Client: The target is a bacterial DUF2185 domain-containing protein, with this sequence: MSDWPFDQIETCVAVTNKDIIHEGAPILHVCHDEEDHGWQFIGLDDAEEENIALVCMAEIVKLDPTVKEVAHIPPGWHAWRQHVGAEWEIEEYAE

The starting minibinder is: HRYTNAELAFILFKRAGLEDKVKEIIKIAKNKVEEEKIKKNGEEYLKMVEEILDPEYAELFKLVSNSIAQQTGIKTVKELLDKLEKIIERLDQ

Folding the sequences together gives this model.
Amino acid sequence: MSDWPFDQIETCVAVTNKDIIHEGAPILHVCHDEEDHGWQFIGLDDAEEENIALVCMAEIVKLDPTVKEVAHIPPGWHAWRQHVGAEWEIEEYAE
Amino acid sequence: HRYTNAELAFILFKRAGLEDKVKEIIKIAKNKVEEEKIKKNGEEYLKMVEEILDPEYAELFKLVSNSIAQQTGIKTVKELLDKLEKIIERLDQ
Repeated sequence: MSDWPFDQIETCVAVTNKDIIHEGAPILHVCHDEEDHGWQFIGLDDAEEENIALVCMAEIVKLDPTVKEVAHIPPGWHAWRQHVGAEWEIEEYAE
Repeated sequence: HRYTNAELAFILFKRAGLEDKVKEIIKIAKNKVEEEKIKKNGEEYLKMVEEILDPEYAELFKLVSNSIAQQTGIKTVKELLDKLEKIIERLDQ
């Protein structure tokens, strides 16, 4: 059996950035959405529509297994870090 | 505002000029469900997606549809179409 820590299965869609999947940019920000329990794995330059890409959860973990370190965060929370290898800062979304 | 993954997917379809085709898929599929021409397993629905969208967008739309069904425990095409309509209505607001 696979040891999978996320509440979305491997084949569910995740949001990421094109430069992460194509150019090896680091994943620095992980978001767990409250409404659909979806996951986003993005970098410093978020929110630009031209940089958004959709892949499956398994592809994200293959690219950077350290995202599993924050698989426990509840919906409505996010985590960020200064660089790959740094400690994650975990917090709930503020309104 | 933070968008759900499904909302982001439909925003990308809209930017690609595919909003009308996505709405067409949903409308035609709902009619076929009412006529019992789409069975539970959704084979006819997936074929319709492939006929209406170019191959790369058809694959993405199917991935999104399957993801929504898995996330919410949806078991029928009817339930999936109802969910997709709600997502589109929210984006139109």

Consultant: All the effects on binding discussed here, like the structures, are computed predictions and not measurements.

Client: What does Arg2Tyr do in the binder's N-terminal loop?

Consultant: It is predicted to impair binding. A flexible, positive side chain gives way to an aromatic ring, but neither version of the binder can be placed reliably on the target, so contacts cannot explain the result. The starting design remains the parent sequence.

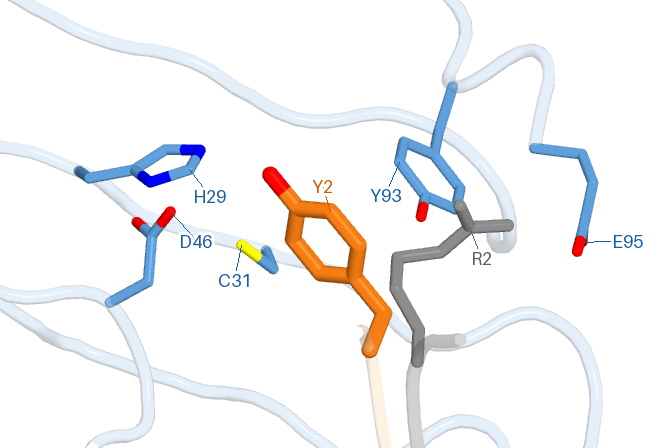
Arg2Tyr, with the old side chain in gray, the new one in orange and target residues, including His29, Tyr93 and Glu95, in blue. Throughout, dashed lines are the polar contacts of just the one model drawn; the text counts only contacts that most of the models share.

Client: And reversing a charge in helix 5, with Arg90Asp?

Consultant: Predicted binding is essentially unchanged. The parent sequence has no well-defined binding mode to compare with, and the aspartate finds no lasting partner on the target. Arg90 stays.

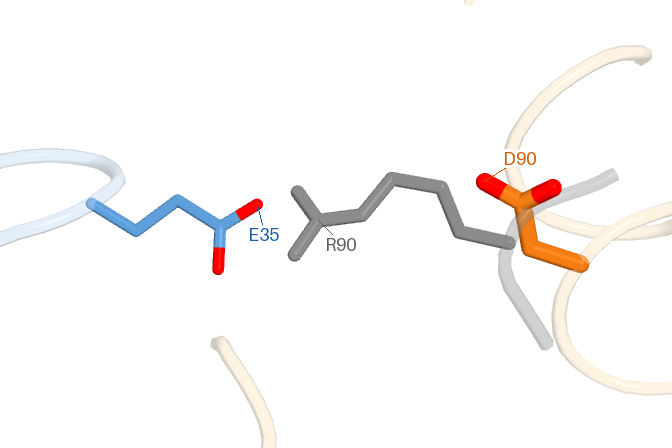
Arg90Asp, shown with target Glu35.

Client: How does Thr72Tyr in helix 4 fare?

Consultant: This mutation is predicted to stabilize the complex. Tyrosine reaches farther than threonine, whose placement against the target is uncertain, yet it only grazes the target's loop residue Asp36. So light a touch does not fully explain the gain. The mutant becomes the parent sequence.

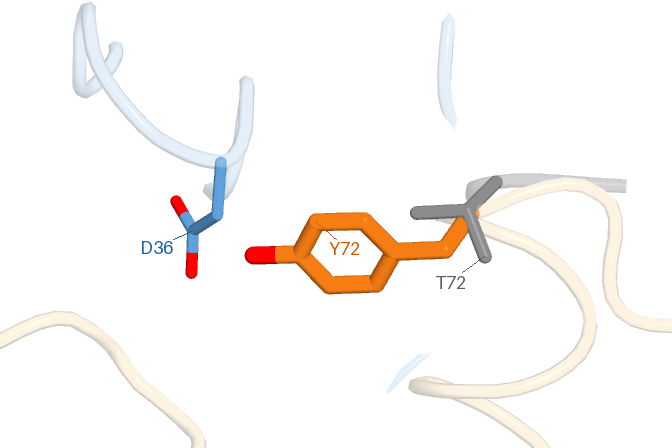
Thr72Tyr, shown with target Asp36.

Client: What about Leu60Lys, in the same helix?

Consultant: It is predicted to improve binding, and it is carried forward. The leucine rests against target Leu54, whereas the lysine only brushes it. Meanwhile, binder helix 1 gains contacts, with Ala9 meeting target Leu54 and Arg15 meeting target Glu50. The benefit may therefore come from how helix 1 settles, more than from the lysine's own contact.

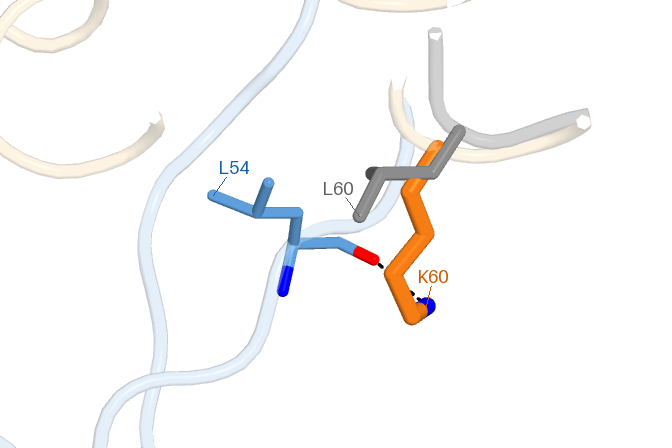
Leu60Lys, shown with target Leu54.

Client: What happens with the shorter amide of Gln71Asn, also in helix 4?

Consultant: The shortening is predicted to diminish binding. Gln71 lies against the target's loop residues Gln8 and Cys12, while asparagine instead hydrogen-bonds to the backbone of target Asp36. Binder Leu12 and Tyr72 gain packing on target Ala53 and Asp36, but binder Leu63 and Ser67 lose theirs on target Val55 and Cys12. The new contacts apparently cannot repay that looser fit along helix 4, and Gln71 is retained.

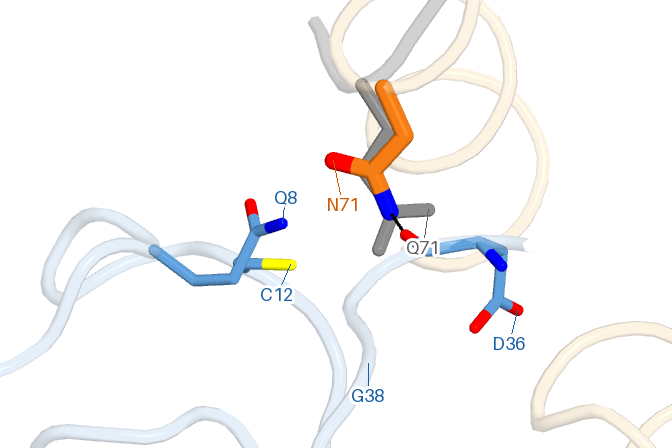
Gln71Asn, shown with target Gln8, Cys12, Asp36 and Gly38.

Client: Back in helix 5, what is the effect of Arg90Ala?

Consultant: It is predicted to destabilize the complex. In the current parent sequence, Arg90 forms a salt bridge with Glu35 in a target loop. Alanine has neither the charge nor the reach for this and makes no persistent contact, so the arginine is kept.

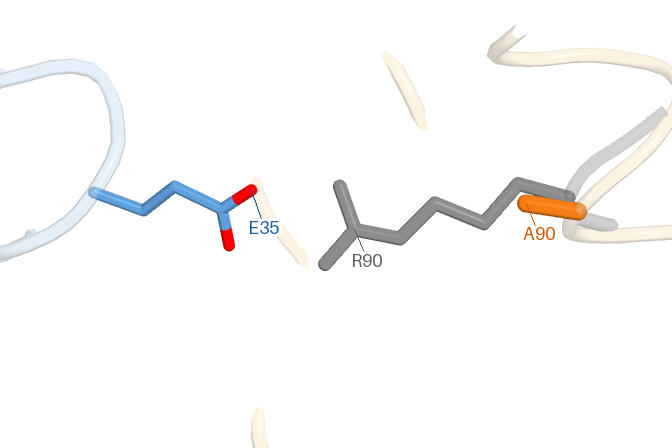
Arg90Ala, shown with target Glu35.

Client: And a larger nonpolar residue there, Arg90Leu?

Consultant: That is predicted to impair binding severely, so Arg90 stays again. The bridge to target Glu35 disappears and leucine finds no stable partner, although binder Tyr72 gains packing against target Asp36. The contacts do not explain why leucine costs more than alanine. Both results suggest that the charge pair matters; aspartate may be neutral in the starting design because that binder has no settled bridge to lose.

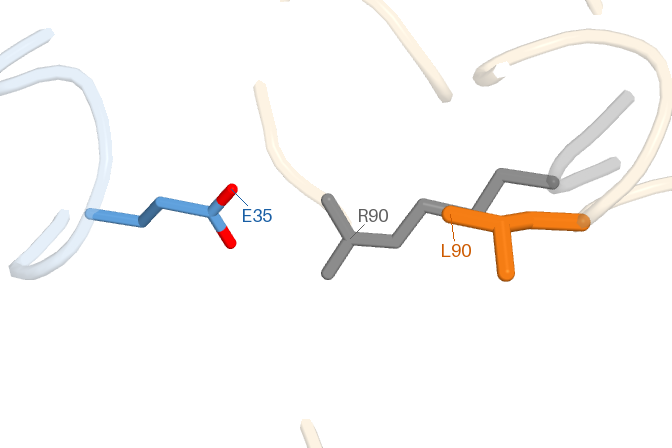
Arg90Leu, shown with target Glu35.

Client: What does Leu12Tyr do in helix 1?

Consultant: It is predicted to boost binding greatly, and this mutant is the new parent sequence. Leucine touches Ile52 and Leu54 on a target strand, while tyrosine covers these and the intervening Ala53. Its broad ring plausibly suits that nonpolar stretch. Elsewhere, binder Ala6 gains a backbone hydrogen bond to target Asp36, and binder Ile11 and Leu63 pick up target Ile52 and Cys56. Binder Thr4 and Asn5 give up packing on target Asp36 and Val15.

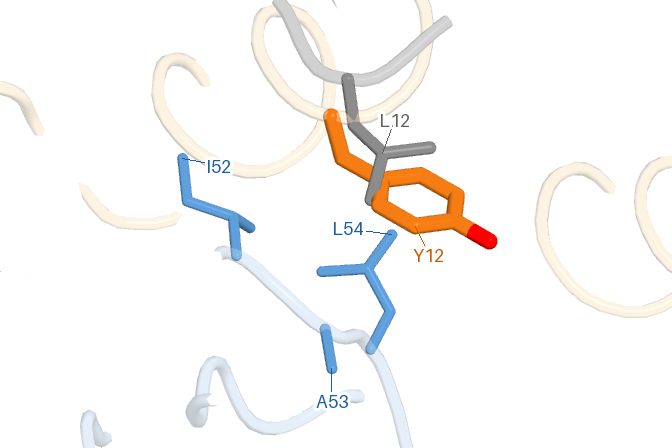
Leu12Tyr, shown with target Ile52, Ala53 and Leu54.

Client: How does a flexible side chain compare, in Tyr12Met?

Consultant: Methionine is predicted to diminish binding. Like leucine, it reaches target Ile52 and Leu54 but misses Ala53. Binder Thr4 and Asn5 recover their earlier packing, and the hydrogen bond from binder Ala6 to target Asp36 is lost. Helix 1 seems to slip back toward its former arrangement, and Tyr12 is kept.

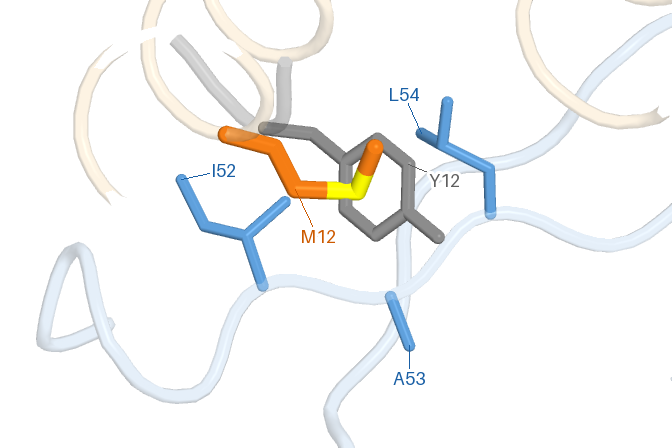
Tyr12Met, shown with target Ile52, Ala53 and Leu54.

Client: And a small, branched one, in Tyr12Val?

Consultant: This mutation is predicted to destabilize the complex and is set aside. Valine also holds target Ile52 and Leu54 without Ala53, while binder Lys60 and Leu63 lose their packing on target Leu54 and Cys56. Leucine, methionine and valine all trail tyrosine, which suggests that hydrophobicity alone is less useful here than covering the whole stretch.

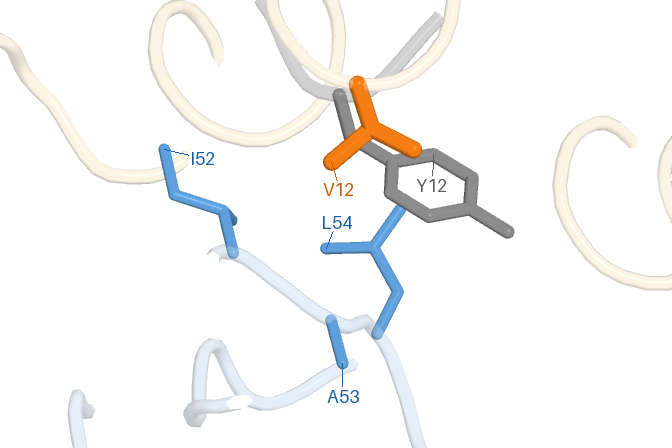
Tyr12Val, shown with target Ile52, Ala53 and Leu54.

Client: What about Asn5Tyr, at the start of helix 1?

Consultant: It is predicted to impair binding sharply. Asn5 sits against target Gly38, hydrogen-bonds to the backbone of target Trp39 and uses its own backbone to bond to target Asp36. Tyrosine spreads across target Val13, Ala14, Val15, Asp33, Asp36 and Gly38, with hydrogen bonds to Val13 and Asp33 replacing the old ones. Binder Val64 gains target Val13, but binder Lys60 and Leu63 lose their packing along target Leu54, Val55 and Cys56. The ring probably disrupts a compact polar fit and shifts helix 4, despite touching more of the target itself. Asn5 remains.

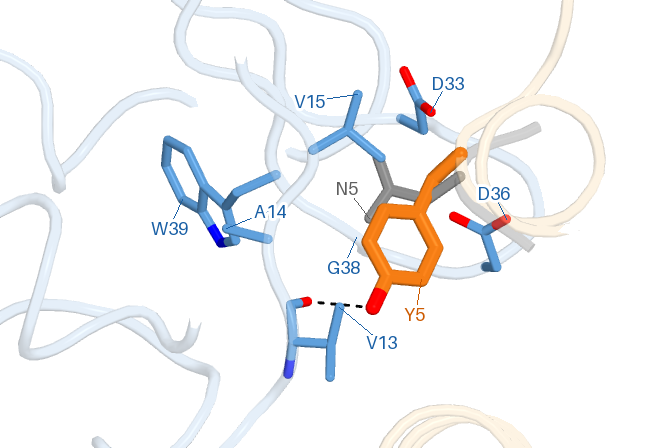
Asn5Tyr, shown with target residues including Val13, Asp33, Asp36, Gly38 and Trp39.

Client: One turn along that helix, how does Ala9Ile do?

Consultant: The mutation is predicted to diminish binding, so Ala9 stays. Either side chain contacts target Leu54, and the added bulk brings no new partner. Binder Asn5 moves its backbone hydrogen bond from target Asp36 to Asp33, binder Arg15 loses its salt bridge to target Glu50, and binder Leu63 leaves target Cys56. Isoleucine may act as a wedge where alanine allows a close approach.

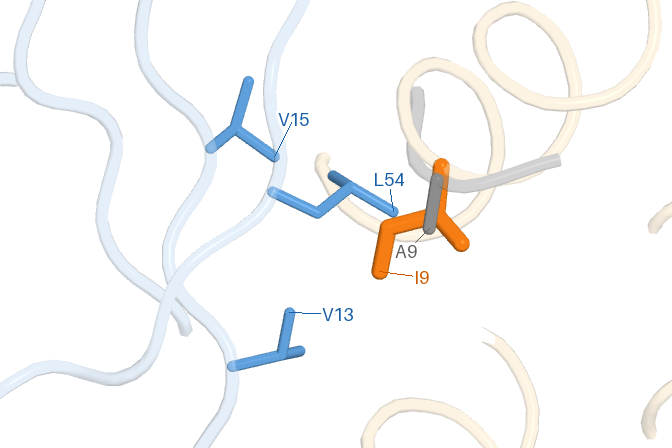
Ala9Ile, shown with target Val13, Val15 and Leu54.

Client: What comes of Gln70Ile in helix 4?

Consultant: The predicted stability of the complex hardly moves. Glutamine leans on the target's loop residue Ile9, which isoleucine only skims. Binder Asn5 adds packing on target Val15 and Trp39, while binder Gln71 gains a hydrogen bond to target Gln8 and loses contact with target Cys12. These shifts may cancel out, and the parent sequence stands.

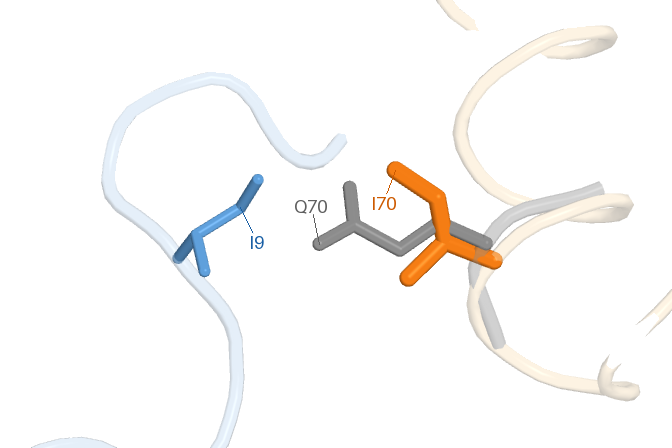
Gln70Ile, shown with target Ile9.

Client: And moving a side-chain branch in helix 1, with Leu8Ile?

Consultant: Binding is predicted to stay about the same. Both isomers contact target Val15, with isoleucine exchanging target Gln40 for Ile52. These strands seem to accept either nonpolar shape. Leu8 is retained.

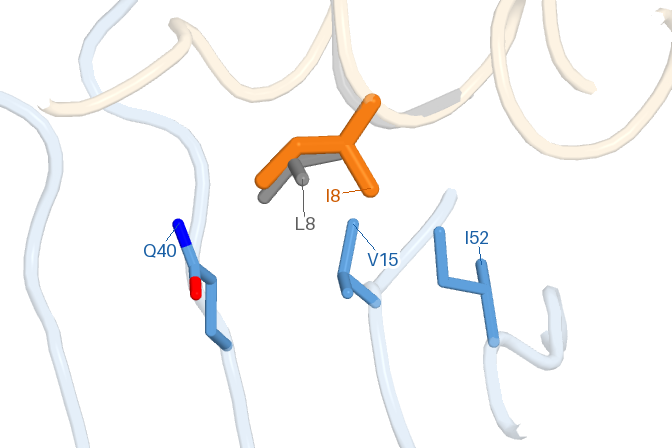
Leu8Ile, shown with target Val15, Gln40 and Ile52.

Client: What does Tyr3Phe do in the N-terminal loop?

Consultant: It is predicted to have no appreciable effect on binding. Either ring makes only glancing contact with target Asp33, Gln40 and Glu49, so the hydroxyl appears dispensable. Binder Arg2 gains a hydrogen bond to target Tyr93 without evident benefit, and the mutation is not adopted.

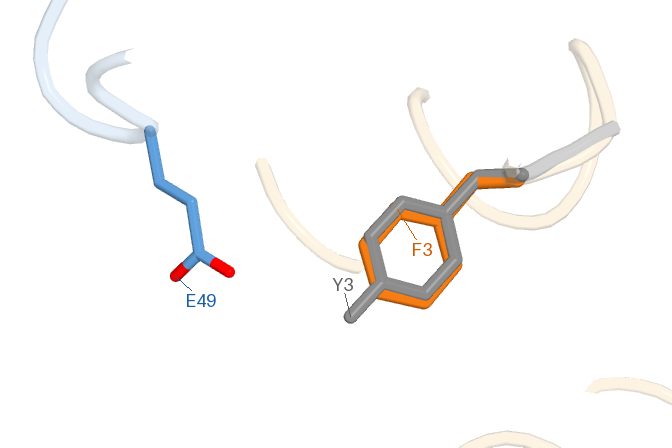
Tyr3Phe, shown with target Glu49.

Client: How about the charge reversal Arg15Asp in helix 1?

Consultant: Predicted binding is much as before. Arginine lies against Glu49 and Glu50 in a target helix and forms a salt bridge with the latter. Aspartate keeps only the packing on Glu50, and binder Ile11 and Leu63 lose target Glu49 and Cys56. The contacts do not explain this tolerance, though salt bridges exposed to water often contribute little. Arg15 stays.

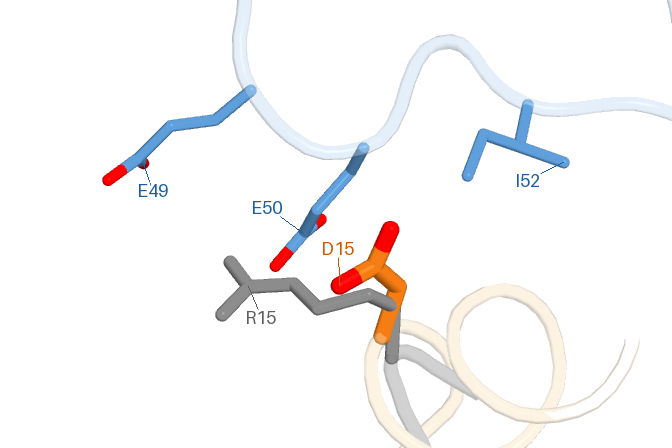
Arg15Asp, shown with target Glu49, Glu50 and Ile52.

Client: Which design comes out best overall?

Consultant: The one combining Leu12Tyr, Leu60Lys and Thr72Tyr, which together are predicted to improve binding greatly over the start and give a well-defined interface. Its sequence is: HRYTNAELAFIYFKRAGLEDKVKEIIKIAKNKVEEEKIKKNGEEYLKMVEEILDPEYAEKFKLVSNSIAQQYGIKTVKELLDKLEKIIERLDQ

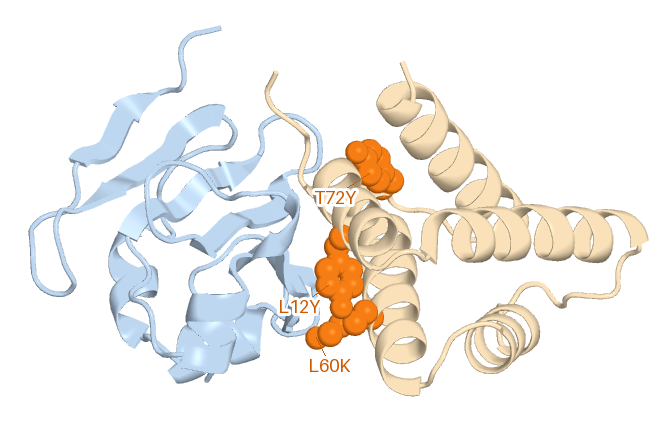
The final complex, with the target in pale blue, the binder in pale orange and the side chains from Leu12Tyr, Leu60Lys and Thr72Tyr as orange spheres.

Client: So what does this target want from a binder?

Consultant: The predictions favor close packing by helices 1 and 4, supported by polar contacts. On binder helix 1, that means a broad tyrosine at position 12 across target Ile52 to Leu54, a small alanine at 9, and a compact asparagine at 5 bonding to target Asp36 and Trp39. Position 8 accepts leucine or isoleucine against target Val15.

On helix 4, they favor tyrosine at 72 beside target Asp36, glutamine's reach at 71, and lysine at 60, which in the final model packs against target Leu54 and hydrogen-bonds to its backbone. Binder Phe13, Leu63 and Ser67 also line the interface, though no mutant probes them. On helix 5, they favor a positive arginine at 90 opposite target Glu35.

The changes to avoid, by these predictions, are extra bulk at binder positions 5 and 9, aliphatic residues at 12, a shorter amide at 71 and nonpolar residues at 90. Positions 3, 15 and 70 tolerate the replacements tried, so a visible contact, even a salt bridge, need not be one the complex depends on.